Researcher: The target is the sulfur carrier protein FdhD from Verrucomicrobiota, or possibly one domain of it: MSEERSAEYQVQRAGKLVSDRLAVEEPMQITVDGCPIAVVMRTPGHDEDLVRGFLLTEGVLRSLSLVSRIDLEQKQNHALVFLKDDAEVDYEKQQRNLYSASSCGICGKASIESIRQELPRLESGFAVRKEVLLSLPDKMRETQETFEKTGGLHAAALFTQDGELVVLREDVGRHNAIDKVIGWAAAEEIDFSHLILQVSGRVSFEVMQKSHAVGIPVISAISAPTSLAVDFAQESGQTLIGFLRPPSYNVYSGEVV

The starting minibinder is: MEEVEAETDRSDLTSREVVDLVRQYIAEAGMPENVGRTLLIVLLKKFRAKHPGNVGDDDEALR

Modeller: Every structure here is computed, and every verdict on binding rests on a prediction rather than a measurement.

Researcher: What does T38I do to the binder?

Modeller: Predicted affinity rises sharply, making this the working design. In the binder's third helix, Thr38 hydrogen-bonds to the target's His212 and lies against Phe232, Glu235 and Ser236. Ile38 gives up the bond but touches all four, plus Leu119. This partly hydrophobic site seems to favor nonpolar bulk over a hydroxyl.

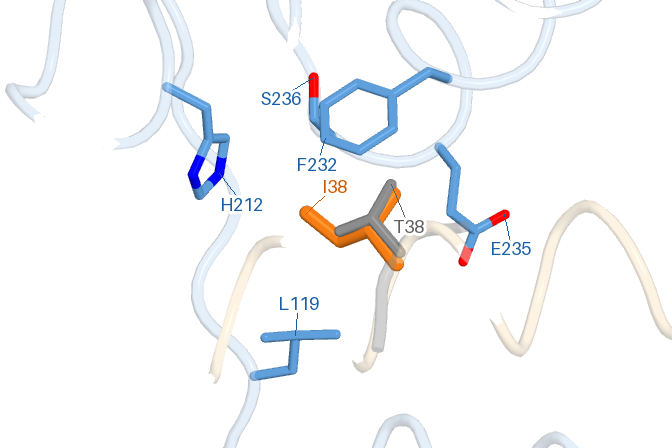
T38I, with the old side chain gray, the new one orange, and target residues including Leu119, His212 and Phe232 blue. Each close-up shows one of several predicted models, with close polar atoms joined by dashes; the text follows the consensus of the predictions, so the two can differ.

Researcher: And M31L, in the loop before that helix?

Modeller: It ranks worse and is dropped. Met31 rests on the target's Leu98 and Phe205, whereas Leu31 only grazes Phe205 and Gln209. The shorter, branched chain probably lacks methionine's reach.

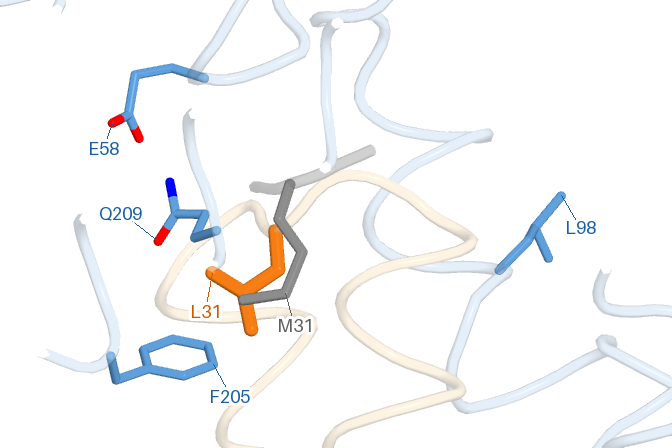
M31L beside target Leu98, Phe205 and Gln209.

Researcher: What about E5Y+R16I+D59L?

Modeller: It is a far poorer predicted binder, so it is discarded. Originally Glu5 lies on the target's Leu228, while Arg16 brushes Gly108 and Ala110, and Asp59 brushes Ser111. Replacing these charges with hydrophobic groups leaves no reliable pose, and the cause cannot be separated out.

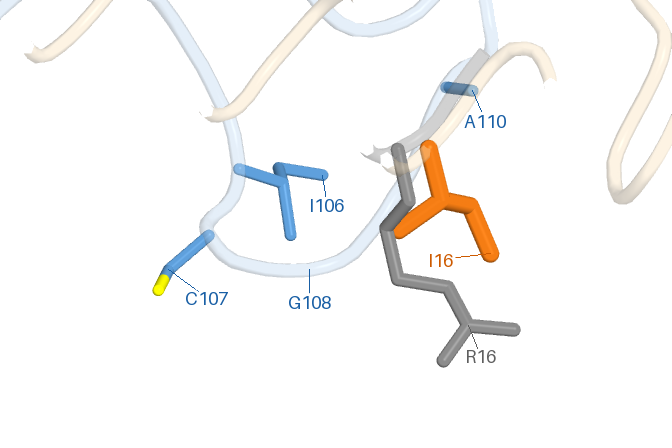
R16I near target Ile106, Gly108 and Ala110.

Researcher: How does R23K+G56D+D59S fare?

Modeller: It outperforms in silico and becomes the working design. Positions 23 and 56 make no lasting target contact before or after. Ser59, in the binder's tail, now lies against the target's Lys109 and forms a backbone-to-backbone hydrogen bond with Ala110. The pose shifts, and the binder's Arg37 forms a salt bridge with target Glu118. Tail anchoring may help, though no mutation is isolated.

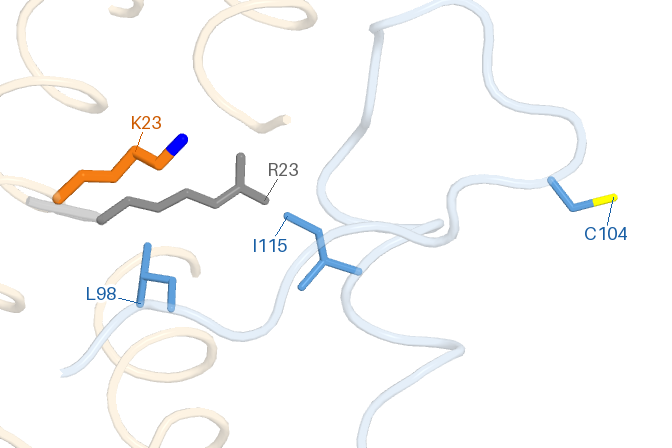
R23K with target Leu98, Cys104 and Ile115.

Researcher: What happens with E33A?

Modeller: Predicted affinity is about unchanged, and Glu33 stays. It leans on the target's Tyr99, while Ala33 just skims Leu98, so that contact appears dispensable.

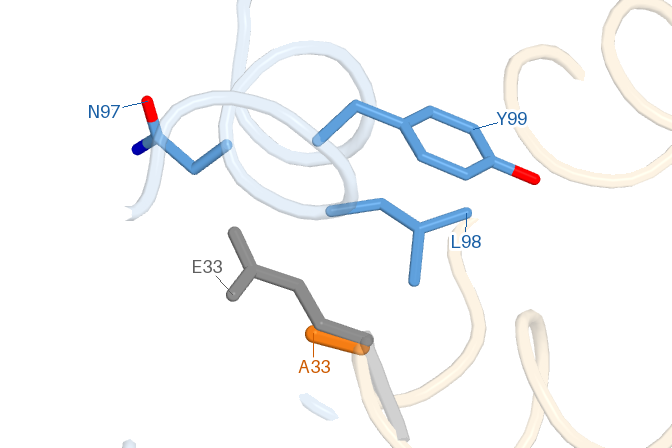
E33A near target Asn97, Leu98 and Tyr99.

Researcher: And D9A, in the first helix?

Modeller: It ranks about level and is not adopted. Neither side chain holds a contact with the target, which fits the lack of effect.

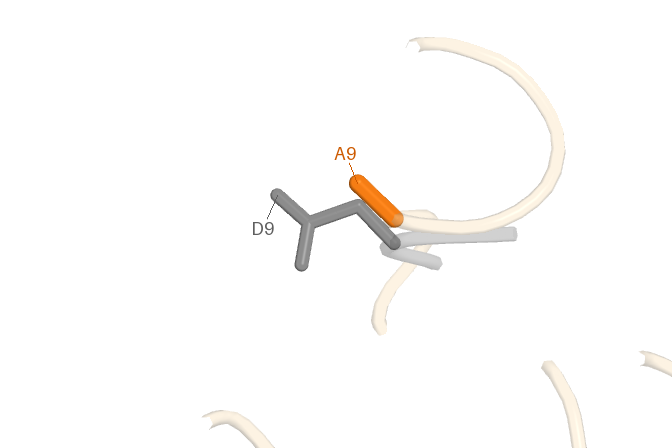
D9A, with no target residue close enough to draw.

Researcher: What comes of E33S+N34L+V35T+I38A?

Modeller: Predicted affinity falls steeply, and the set is rejected. No dependable pose emerges. In the working design, Asn34 touches the target's Leu119, and Val35 nestles among Phe205, Gln209, His212 and Phe232. Making Val35 polar while shrinking Ile38 plausibly undermines this packing, but all four mutations are confounded.

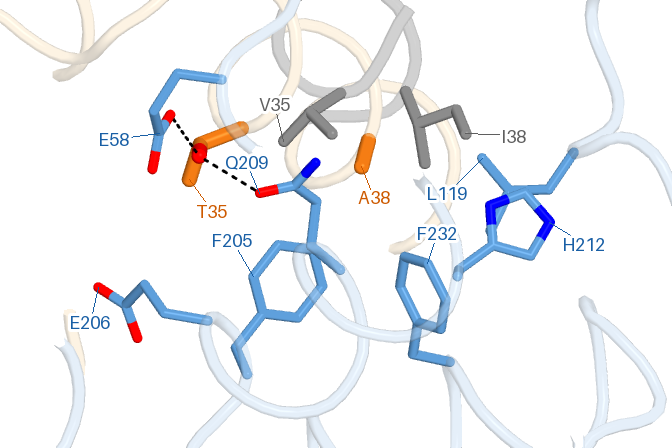
V35T and I38A amid target Phe205, Gln209, His212 and Phe232.

Researcher: How about A29E+E33S+I38L+S59D?

Modeller: It ranks far worse and is set aside, with no trustworthy pose to inspect. Ala29 has no regular target contact to lose. Leucine branches differently from Ile38, and Asp59 reverses the serine substitution that accompanied the tail's backbone bond. Either could matter, as could the added negative charge at 29.

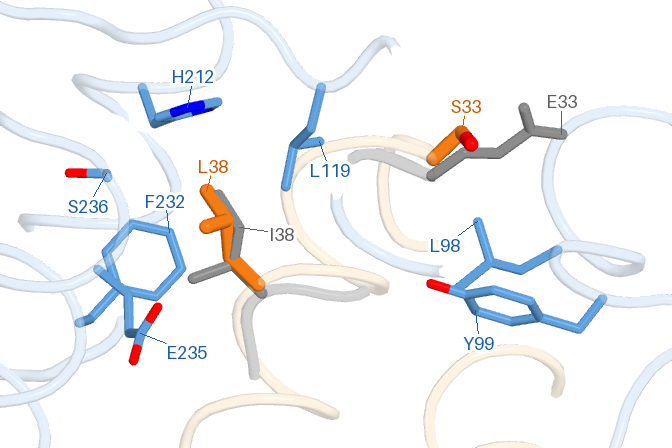
I38L and E33S with target Tyr99, His212 and Phe232.

Researcher: What does V4F+E33A+R37K+G53E do?

Modeller: It is a better predicted binder and takes over as the working design. Phe4, Ala33 and Glu53 make no persistent target contacts. Lys37 loses arginine's contact with the target's Leu98, but keeps Tyr99, Ile115, Leu119 and the Glu118 salt bridge, and adds a hydrogen bond to Ser100's backbone. The binder's Leu40 and Leu62 also pick up Tyr99. Lysine is a plausible contributor, though this step cannot single it out.

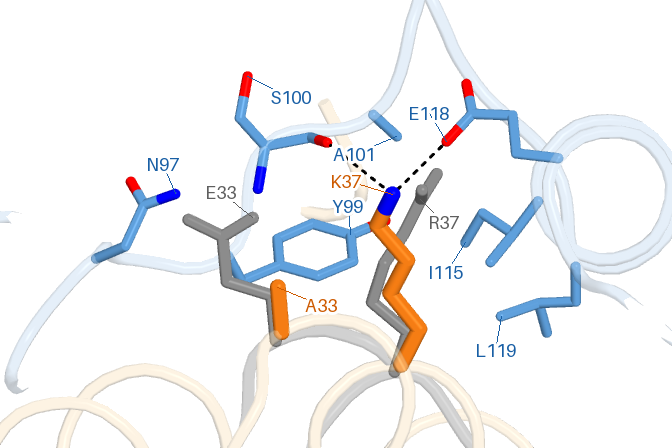
R37K and E33A near target Tyr99, Ser100 and Glu118.

Researcher: And E5K+E28Q+L40K+K45Q?

Modeller: It underperforms badly in silico and is not kept. No convincing pose forms. L40K puts a charge where leucine meets the target's Tyr99, K45Q removes the charge that pairs with Glu235, and E5K reverses a charge beside Leu228. Any of these might contribute.

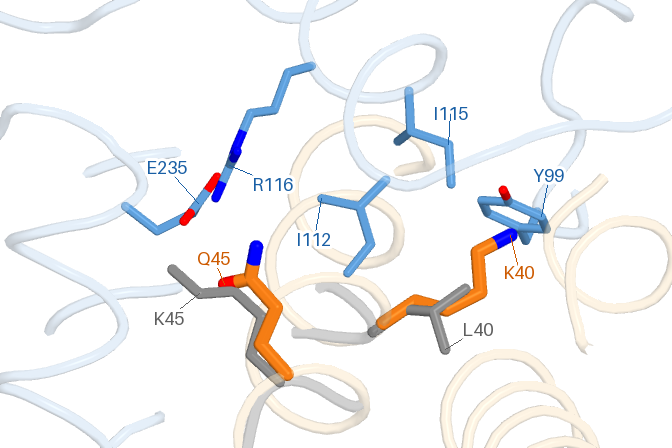
K45Q and L40K, laid onto the earlier pose, with target Tyr99, Arg116 and Glu235.

Researcher: What about M31K?

Modeller: Predicted affinity falls, so Met31 remains. Lys31 hydrogen-bonds to the target's Gln209 but gives up packing on Phe205. Together with the leucine result, this suggests the site wants a long, nonpolar chain against that ring.

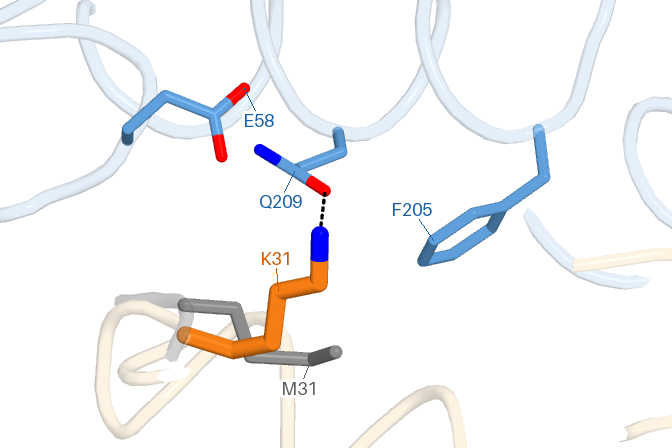
M31K beside target Glu58, Phe205 and Gln209.

Researcher: How does K23I+A27V+K37V+R63L do?

Modeller: It ranks far worse and goes no further. The pose moves, with Ile23 meeting the target's Leu98 and Ser102, and Val27 reaching Tyr99. Val37 cannot make lysine's bonds to Glu118 and Ser100, and Leu63 loses arginine's hydrogen bond to Gly108's backbone. The new nonpolar contacts apparently do not compensate.

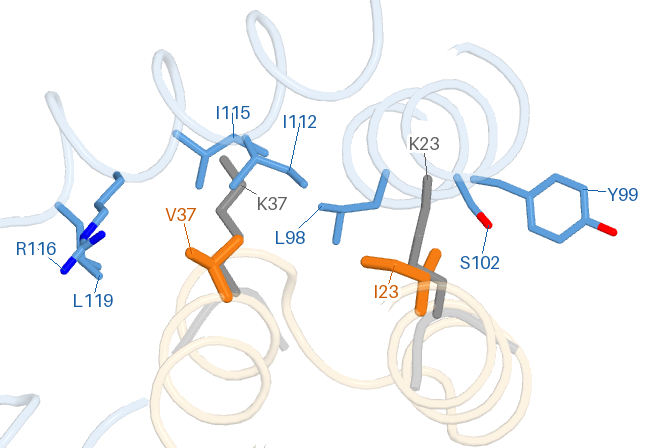
K37V and K23I with target Leu98, Tyr99, Ile115 and Arg116.

Researcher: What is the effect of I38G?

Modeller: The result is a much poorer predicted binder, and Ile38 stays. No credible pose remains. Glycine removes the side chain that touches the target's Leu119, His212 and Phe232, and may also loosen the helix. As a lone mutation, it shows how much depends on this position.

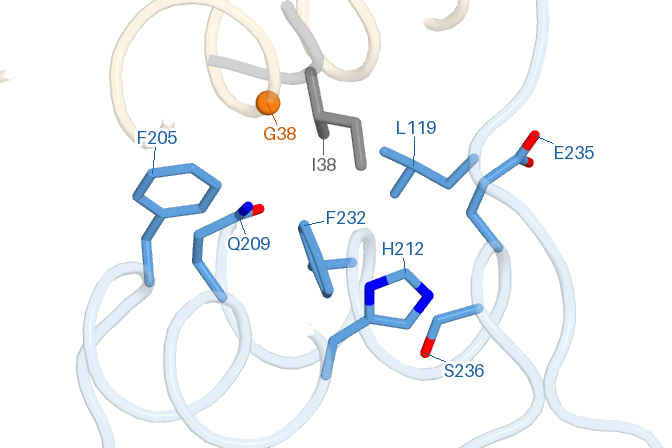
I38G facing target Leu119, His212 and Phe232.

Researcher: And E5A+L40Y+L62M?

Modeller: It underperforms in silico, leaving the working design unchanged. In a shifted pose, Ala5 still touches the target's Leu228, and Tyr40 trades Tyr99 for Ile106 and Ile115. Met62 loses leucine's packing on Ala110, Ser111 and Ile115, along with the backbone hydrogen bond to Tyr99. A looser tail may be part of the cost.

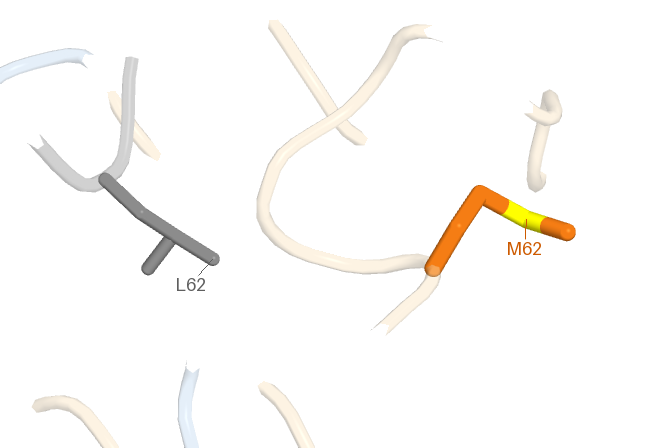
L62M, with the old binder laid onto the new pose and no target residue near enough to draw.

Researcher: What happens with E2Y+A27W+I38V+R63W?

Modeller: Predicted affinity drops a long way, and these are discarded. Tyr2 finds no stable partner, Trp27 reaches the target's Gln95, and Trp63 swaps Gly108 for Ser102, Ser103 and Ala110. The smaller Val38 keeps Phe232 but loses Leu119 and His212. An underfilled site there is one possible explanation.

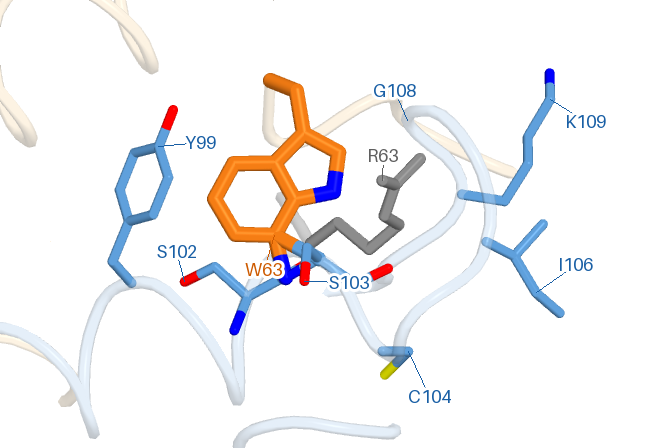
R63W, with the old binder laid onto the new pose, near target Ser102, Ser103 and Gly108.

Researcher: How about P32S+N34Y+L40A?

Modeller: It ranks far worse and is rejected, without a reliable pose. Pro32 normally sits against the target's Thr57, Glu58, Gly59, Gln209 and Ala213, and serine may relax that loop. Tyr34 could crowd the target's Leu119, and Ala40 may fall short of Tyr99, but these remain guesses.

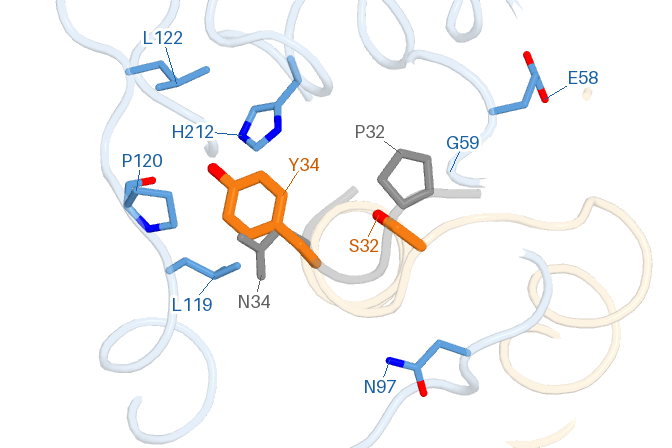
P32S and N34Y, laid onto the earlier pose, near target Glu58, Gly59 and Leu119.

Researcher: What does K37A do?

Modeller: It is a poorer predicted binder, so Lys37 is retained. Ala37 touches only the target's Leu119, losing Tyr99, Ile115 and the bonds to Ser100 and Glu118. The position seems to need both a long stalk for packing and a positive tip, which lysine and arginine share.

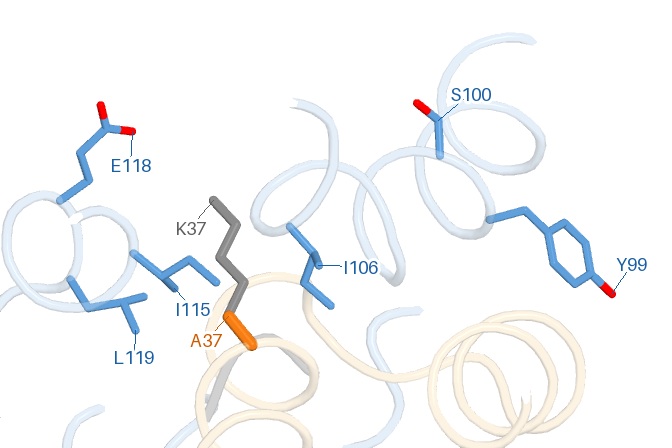
K37A with target Tyr99, Ser100, Ile115 and Glu118.

Researcher: And K23Q+E28D+L44N?

Modeller: It ranks worse and is not carried forward. The pose shifts, and Gln23 meets the target's Ile106 where Lys23 meets Tyr99. Position 28 stays out of contact. Polar Asn44 scarcely reaches the target's Ile112, which leucine covers, so weaker hydrophobic packing may contribute.

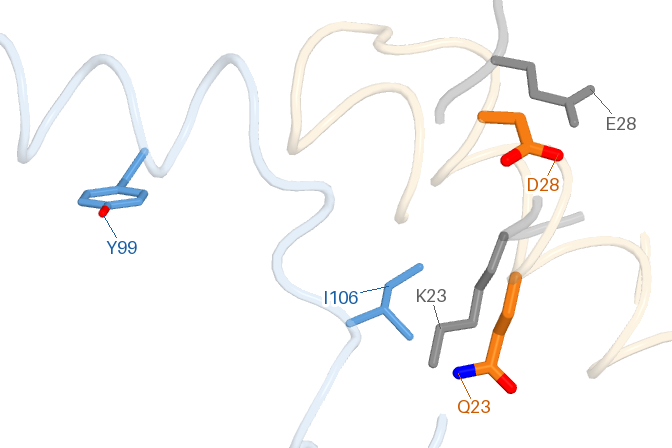
K23Q and E28D with target Tyr99 and Ile106.

Researcher: Which design is best overall?

Modeller: The one carrying V4F+R23K+E33A+R37K+T38I+G53E+G56D+D59S. It ranks far better than the start and has a confidently predicted interface: MEEFEAETDRSDLTSREVVDLVKQYIAEAGMPANVGKILLIVLLKKFRAKHPENVDDDSEALR

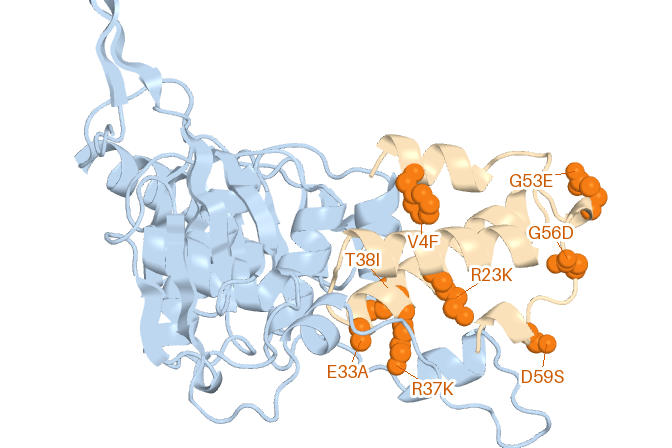
The final complex, with the target pale blue, the binder pale orange, and side chains that differ from the start as orange spheres.

Researcher: So what does this target want from a binder?

Modeller: The predictions favor a third helix with nonpolar side chains facing the target. The clearest preference is isoleucine at binder position 38, against the target's Leu119, His212 and Phe232. They also favor a long, positive residue at 37, reaching target Glu118, and methionine at 31, on target Phe205.

Support for the rest comes only from combined mutations. It points to keeping the binder's Pro32, hydrophobic Val35, Leu40 and Leu44, and Lys45 for its salt bridge with target Glu235. In the tail, Ser59, Leu62 and Arg63 hold the target's Gly108 to Ser111 stretch. Binder positions 9 and 33 tolerate alanine.

The predictions argue against shrinking residues 37 or 38, putting polar groups into the hydrophobic contacts, or adding large hydrophobic groups at the edges at the expense of established contacts.